Engineer: The target is a bacterial serine acetyltransferase: MVIHARTEIGDNCLVGQGVTIGGKANLHKAPKIGNFVYMAAGSRIIGDITIGNNVVIGVNAVVNKSVPDNCVVAGIPAKIIKRDIDIMDYMDV

The starting nanobody is: EVQLVESGGGLVKPGGSLRLSCAASGFTLSNKNVAWFRQAPGKEREFVSAIFGPDRTKHADSVKGRFTISRDNAKNSLYLQMNSLRAEDTAVYYCAAATRSTMRASVGAFDVWGQGTLVTVSS

In silico complex, binder last:
């Protein structure tokens, strides 16, 4: 797990194994991640982007664009594959 | 001193209902992860219901549709409404709160605990 020092991560997030959260080094900018974000194993969140609330980021996804609230993104590069989700349905509690 | 105190346990017949209360003192429950757990004799403490953050709820499959969790921020209290009770619901019920924000319903995710209140469901 590699997380850029200027990254903001909200409440109730899960960061899986091998997740990378990286910014643009020379601009001192990093991703801003909302609340209730599940970052699955091996996913990469890169750049001066915003991840909304209630979001699932799929295994090994590469997220290089901002992600709106309430969705699942997956793939390389990551695309929205499901909308209007409730993250509580994806969490094993 | 931070404290959680449960009340409302007792003996009830199968099919009956009970409402458990949990009063917090020394800290506020609002926006915190809060939960009910239970422990039957000879078993490990298991998750029942939780509110994560301000308003996202989750229930264990065994109680889904029968139990409702709620929080009253003005009274700094957590509640568990238990309907359609079964013998297997017999347990000591514990109120819990977390000082850190994670979407985990394991015992280790919670660090403030009440003393427990006994619920017995029997003919």
């Amino acid at each position: 797990m590699v997380i850029h020092a200027r990254t903001e991560i909200g409440d109730n997030c899960l960061v899986g194994q091998g997740v990378t959260i990286g910014g643009k080094a020379n601009l001192h900018k990093a991703p801003k991640i909302g609340n209730f974000v599940y970052m699955a194993a091996g996913s990469r969140i890169i750049g001066d982007i915003t991840i909304g609330n209630n979001v699932v980021i799929g295994v090994n996804a590469v997220v290089n664009k901002s992600v709106p609230d309430n969705c699942v993104v997956a793939g390389i590069p990551a695309k929205i594959i499901k909308r209007d989700i409730d993250i509580m349905d994806y969490m094993d509690v | 001193e931070v404290q959680l105190v449960e009340s409302g346990g007792g003996l009830v017949k199968p099919g009956g209902s009970l409402r458990l209360s949990c009063a917090a003192s020394g800290f506020t429950l609002s926006n915190k992860n809060v939960a009910w757990f239970r422990q039957a004799p000879g078993k490990e403490r298991e998750f029942v219901s939780a509110i994560f953050g301000p308003d996202r709820t989750k229930h264990a499959d065994s109680v889904k549709g029968r139990f409702t969790i709620s929080r009253d921020n003005a009274k700094n209290s957590l509640y568990l409404q238990m309907n359609s009770l079964r013998a297997e619901d017999t347990a000591v019920y514990y109120c819990a709160a977390a000082t850190r924000s994670t979407m985990r319903a394991s015992v280790g995710a919670f660090d403030v605990w009440g003393q427990g209140t006994l619920v017995t469901v029997s003919s």

Analyst: All structures and outcomes here come from comparing computed predictions, not from measurement.

Engineer: Numbering each chain sequentially, does Phe52 to Pro in the binder's CDR2 give the target a stronger partner?

Analyst: No, a much weaker one is predicted. Phe52 rests against the target's Phe36 and Met88, and the mutant cannot be placed reliably. Proline removes the aromatic ring and constrains the backbone, and either change could be responsible.

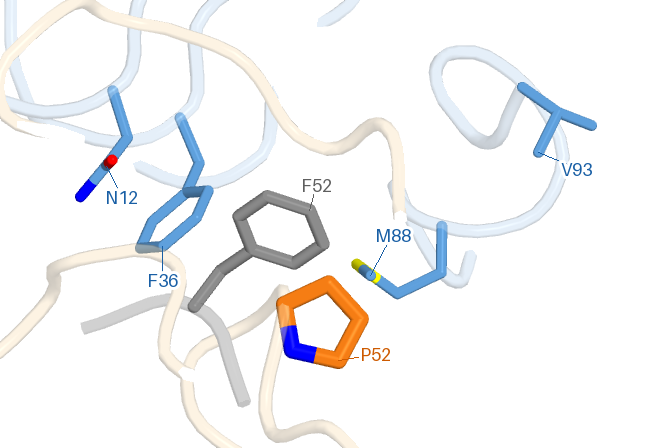
Binder Phe52 to Pro, with the old side chain in gray, the new one in orange, and target Asn12, Phe36, Met88 and Val93 in blue. Only one of the repeated predictions is pictured each time, with dashes for its possible hydrogen bonds; the text goes by what most predictions agree on, which may be fewer bonds.

Engineer: What is the expected outcome of Met103 to Val, in CDR3?

Analyst: Binding is likely to be severely impaired. Met103 reaches the target's Asn12, Leu14, Phe36, Ile87, Met88 and Met91, a mostly hydrophobic patch. The mutant has no dependable bound structure, but short, branched valine plausibly cannot fill that space.

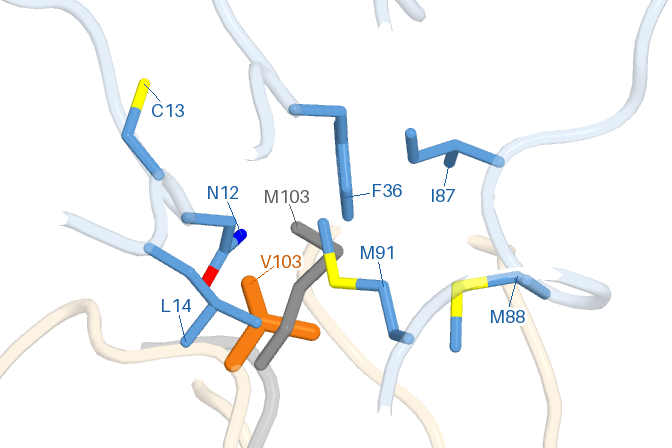
Binder Met103 to Val, with target residues including Leu14, Phe36, Ile87 and Met91.

Engineer: Is Gly53 to Ala, in CDR2, bad news for binding?

Analyst: Yes, predicted binding suffers badly. Gly53 only grazes the target's Asn12 and Phe36, and the mutant's position is uncertain, so contacts do not explain the loss. The loop may need glycine's small size or backbone freedom.

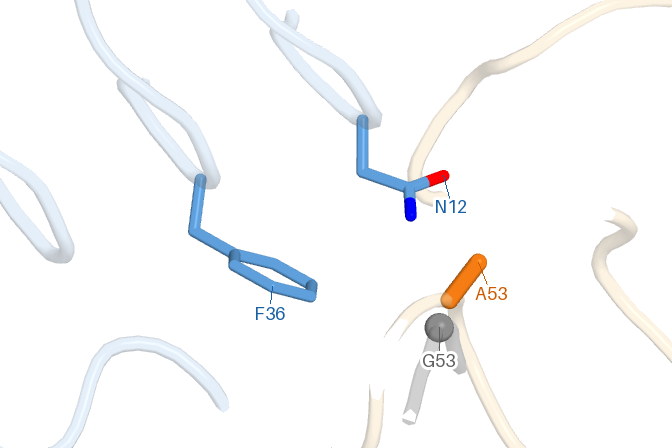
Binder Gly53 to Ala, beside target Asn12 and Phe36.

Engineer: Does Arg104 to Glu, in CDR3, make a stronger partner than the parent?

Analyst: No, a weaker one, by prediction. Arg104 lies against the target's Leu14, and no convincing arrangement emerges with glutamate. The mutation both shortens the side chain and reverses its charge, and these effects cannot be separated here.

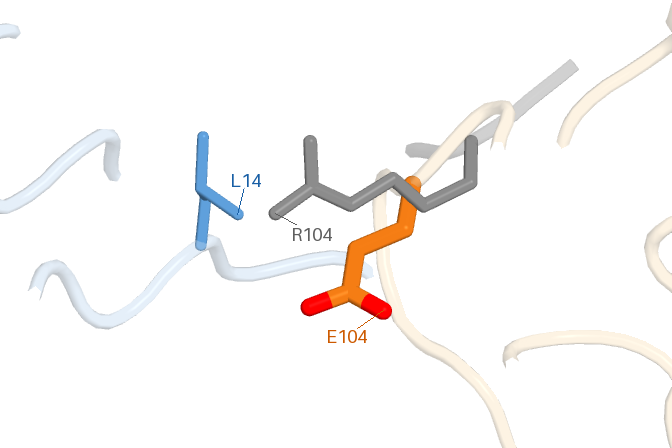
Binder Arg104 to Glu, beside target Leu14.

Engineer: How should Ala105 to Pro compare with the parent?

Analyst: It is likely to bind far less well. Ala105, also in CDR3, touches the target's last residue, Val93. Where the mutant would sit is unclear, though proline's rigid ring and missing backbone NH could distort the loop.

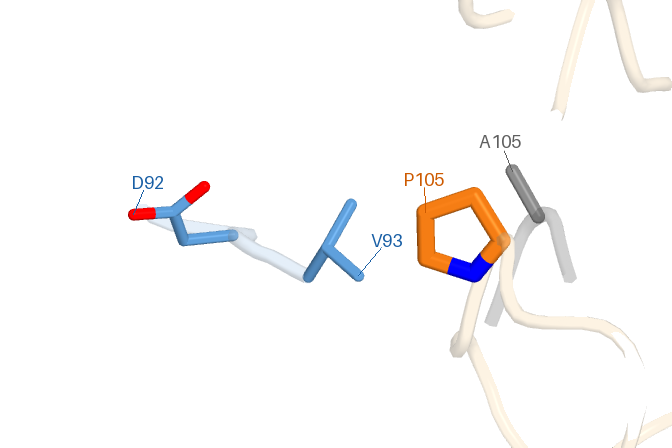
Binder Ala105 to Pro, near target Asp92 and Val93.

Engineer: Does Arg56 to Tyr, in CDR2, hurt binding?

Analyst: Yes, modelled binding falls sharply. Arg56 contacts the target's Phe36, Asn54 and Met88, with a hydrogen bond to Asn54 and a salt bridge to Asp86. The mutant yields no trustworthy complex. A stiff, neutral ring probably cannot replace a flexible chain with a charged tip.

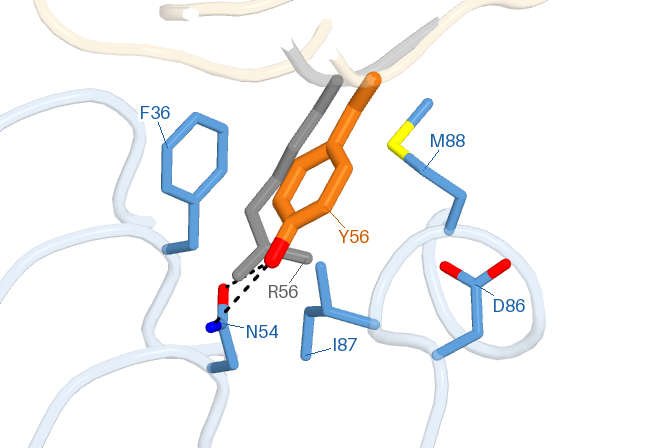
Binder Arg56 to Tyr, with target Phe36, Asn54, Asp86 and Met88.

Engineer: Would Gly53 to Pro give the target a stronger partner?

Analyst: No, a weaker one is expected. Like glycine, proline only brushes the target's Asn12 and Phe36. Elsewhere, binder Phe52 loses target Met88, and binder Arg56 loses its packing against Asn54 and its salt bridge to Asp86. CDR3 gains a contact with target Tyr38 and hydrogen bonds to the backbones of Asn12 and Asp92, which apparently do not offset the disturbance in CDR2.

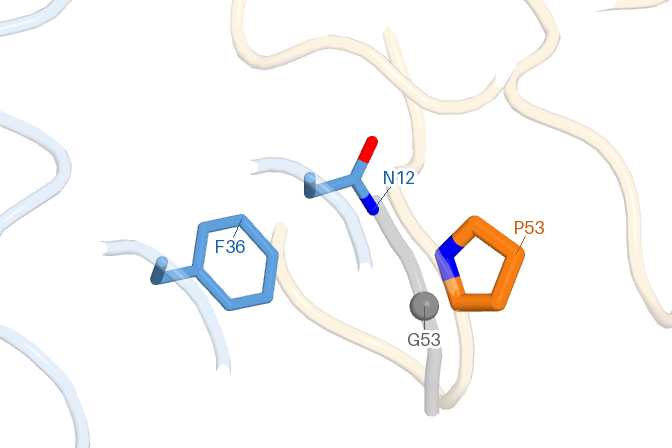
Binder Gly53 to Pro, beside target Asn12 and Phe36.

Engineer: What is the forecast for Ser101 to Asn, in CDR3?

Analyst: Binding is likely improved, and this mutant becomes the parent. Both side chains lie against the target's Asp11. The contacts do not explain the gain, since the backbone hydrogen bonds from binder positions 101 and 102 to target Asn12 drop out, as does the contact of binder Ala105 with Val93. The longer amide may suit this polar spot better.

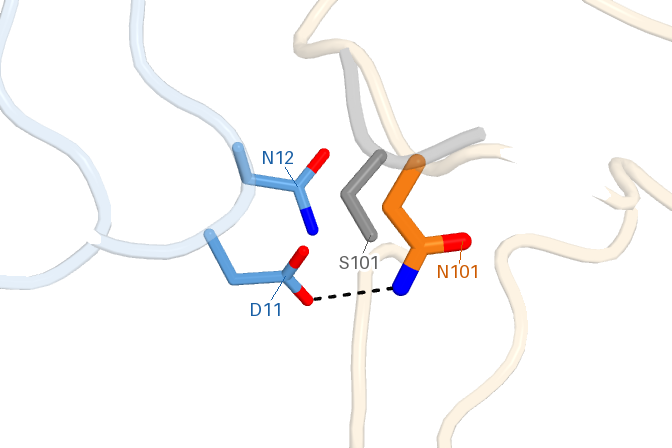
Binder Ser101 to Asn, with target Asp11 and Asn12.

Engineer: Is Thr102 to Asn, next along the loop, bad news?

Analyst: Yes, computed binding suffers. Thr102 hardly meets the target's Asn12, whereas the new residue's backbone hydrogen bonds to it, and binder Ala105 regains target Val93. These added contacts leave the decline unexplained, and threonine stays.

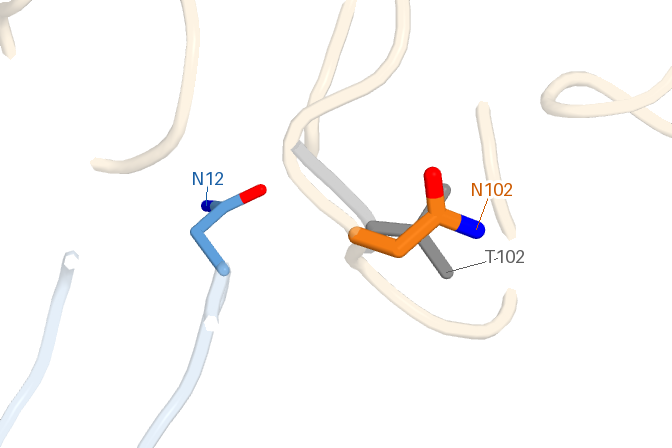
Binder Thr102 to Asn, beside target Asn12.

Engineer: Does Met103 to Leu make a stronger partner?

Analyst: Yes, a stronger one is predicted, and Leu103 joins Asn101 in the parent. Leucine keeps the target's Asn12, Phe36, Ile87 and Met91, gives up Leu14 and Met88, and adds Cys13. Its backbone now hydrogen bonds to the backbone of Cys13, replacing a bond to Asn12, while binder Phe52 gains contact with Asn12. Leucine may fill the hydrophobic patch in a way that lets the two backbones pair.

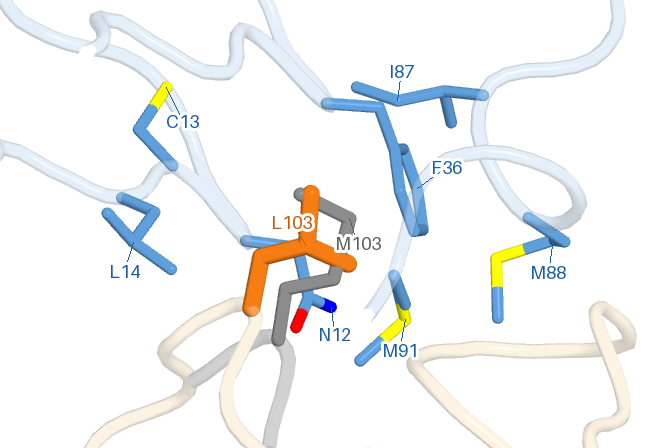
Binder Met103 to Leu, with target residues including Asn12, Cys13, Phe36, Ile87 and Met91.

Engineer: What should follow from Leu103 to Gly?

Analyst: Binding is likely far poorer than the parent's. Glycine makes only glancing contact with the target's Asn12, Cys13 and Met91, and the backbone bond to Cys13 disappears. Binder Phe52 also loses Asn12 and Met91. This suggests that the leucine side chain both buries hydrophobic surface and steadies the contacts around it.

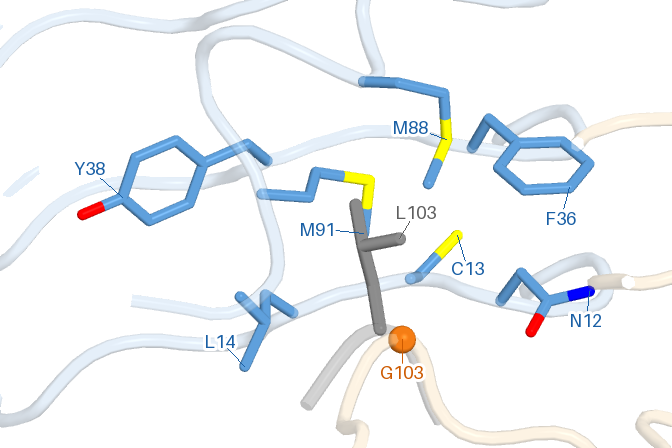
Binder Leu103 to Gly, with target residues including Asn12, Cys13, Phe36 and Met91.

Engineer: Does binding suffer with Gly53 to Val?

Analyst: Yes, heavily, in the prediction. Valine's backbone gains a hydrogen bond to the target's Asn12, but binder Arg56 loses its bond to target Asn54. Alanine, proline and valine all fall short of glycine, so a side chain here probably interferes with how CDR2 settles.

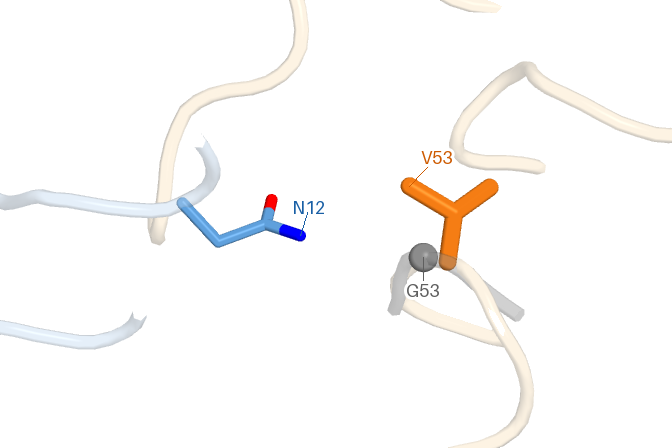
Binder Gly53 to Val, beside target Asn12.

Engineer: Is the nanobody a stronger partner with Arg56 to Gly?

Analyst: No, it is modelled as a weaker one. The packing against the target's Phe36 and Asn54 goes, along with the hydrogen bond to Asn54, leaving a faint touch on Met88. Losing arginine's reach is the likely cost.

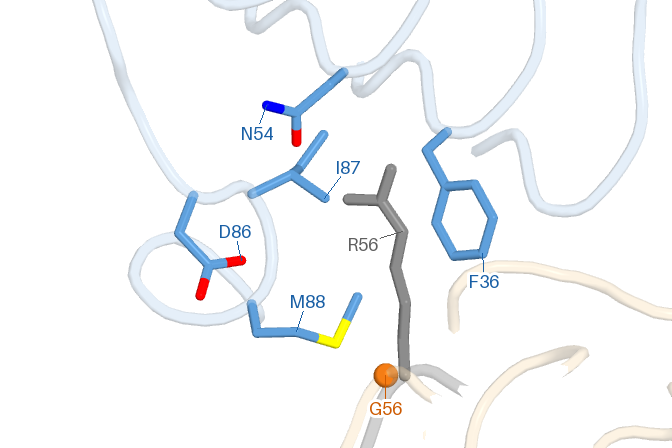
Binder Arg56 to Gly, with target Phe36, Asn54, Asp86 and Met88.

Engineer: What is expected of Thr57 to Tyr, in CDR2?

Analyst: Binding is likely comparable, and the parent keeps threonine. Either residue only skims the target's Met88, so the larger ring seems to find nothing useful to grip and nothing to obstruct.

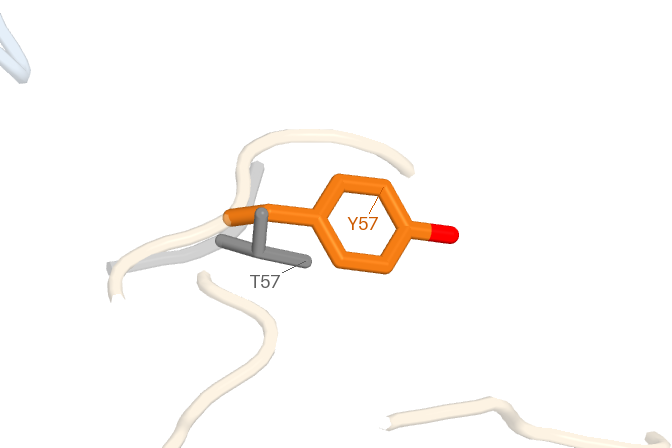
Binder Thr57 to Tyr, with no target residue near enough to be drawn.

Engineer: Is Leu103 to Ile bad news for binding?

Analyst: Yes, predicted binding drops steeply. Isoleucine still meets much of the patch, trading the target's Ile87 for Met88 and Val93, but its backbone bonds to Asn12 instead of pairing with Cys13. Binder Phe52 loses Asn12 and Met91, and target Val93 passes from binder Phe47 to Phe52 and Ala105. Isoleucine, like valine, branches right beside the backbone, a shape that may fit poorly here.

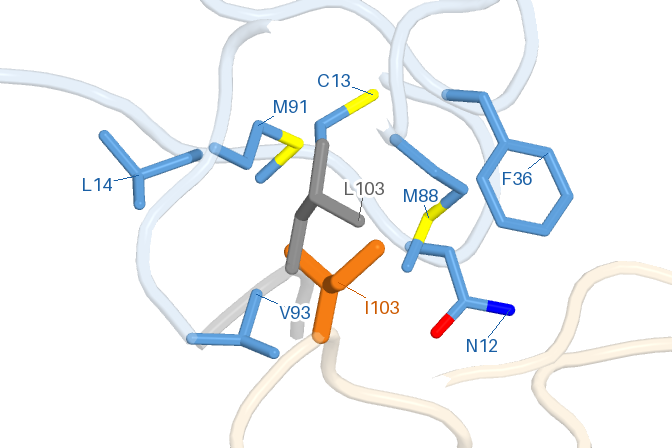
Binder Leu103 to Ile, with target residues including Asn12, Cys13, Phe36, Met88 and Val93.

Engineer: Does Arg56 to Trp give the target a stronger partner?

Analyst: No, a far weaker one is computed. The mutant has no reliable placement to set against arginine's contacts with the target's Phe36, Asn54 and Met88. Tryptophan and tyrosine each set their parent back more than glycine does, which hints that a bulky ring adds crowding to the loss of arginine.

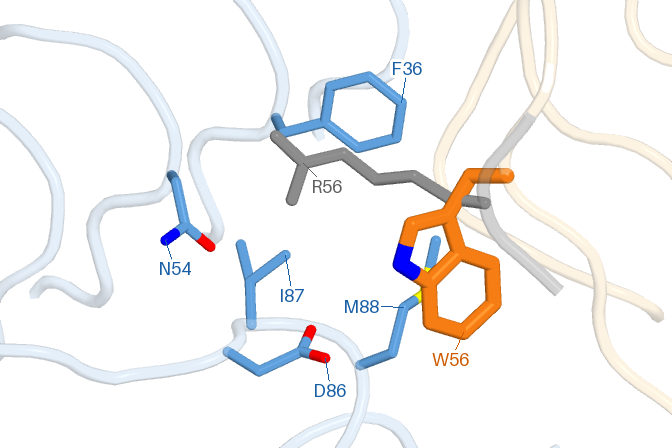
Binder Arg56 to Trp, with target Phe36, Asn54, Asp86 and Met88.

Engineer: How is Arg104 to Trp expected to fare against the parent?

Analyst: Binding is likely much impaired. Arginine contacts only the target's Leu14, while tryptophan adds Asn12, Phe36, Met88, Met91 and Asp92, with hydrogen bonds to the backbones of Cys13 and Asp92. However, the nanobody shifts: its Leu103 loses the pairing with Cys13, and its Phe52 trades Asn12 and Met91 for Val93. Binder Lys58 gains a bond to the backbone of Met91. Tryptophan appears to compete for the patch that Leu103 occupies, forcing a poorer overall fit.

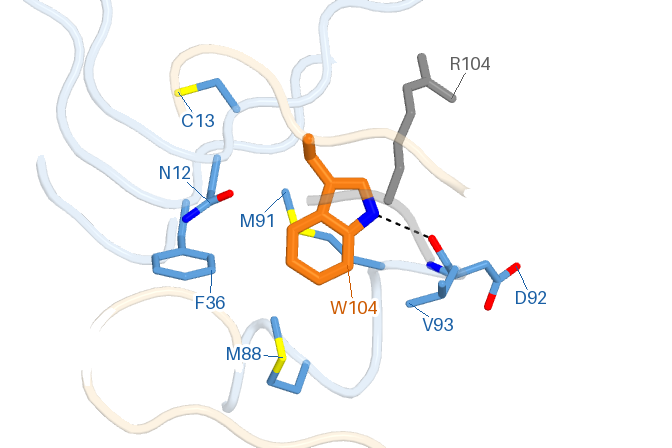
Binder Arg104 to Trp, with the old binder laid onto the new pose and target residues including Cys13, Phe36, Met91 and Asp92.

Engineer: Which design comes out best overall?

Analyst: The one carrying Ser101 to Asn and Met103 to Leu: EVQLVESGGGLVKPGGSLRLSCAASGFTLSNKNVAWFRQAPGKEREFVSAIFGPDRTKHADSVKGRFTISRDNAKNSLYLQMNSLRAEDTAVYYCAAATRNTLRASVGAFDVWGQGTLVTVSS

It is predicted to bind far better than the starting nanobody, with moderate confidence in its interface. In this complex, binder Asn101 hydrogen bonds to the target's Asp11 and pairs with the backbone of Asn12, although neither bond appears when that mutation is first introduced.

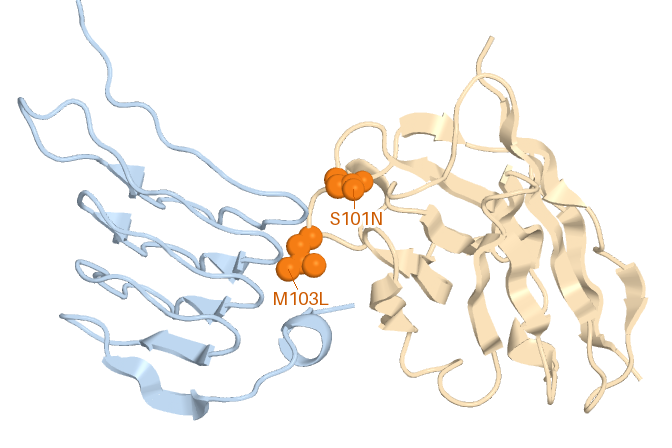
The whole final complex, with the target in pale blue, the binder in pale orange, and the side chains that differ from the start as orange spheres.

Engineer: So what does this target want from a binder?

Analyst: The predictions favor hydrophobic cover over the target's Phe36, Ile87, Met88 and Met91, supplied by the binder's aromatic Phe52 and by Leu103, whose backbone also pairs with target Cys13. Shape matters at 103: leucine outdoes methionine, while valine, isoleucine and glycine fare very poorly.

Around that patch, they favor polar binder residues: Asn101 against target Asp11, Asn33 bonding to Asn12, and a long, flexible Arg56 reaching Asn54. Binder Lys58 bonds to the backbone of Met88 and joins the framework's Phe47 against Val93, though positions 33, 47 and 58 are untested.

They also favor keeping the binder's Gly53, Thr102 and Arg104, and avoiding proline at 52 or 105, aromatic rings or glycine at 56, and tryptophan or glutamate at 104. Extra contacts are a poor trade in these predictions when they displace Phe52, Arg56 or Leu103.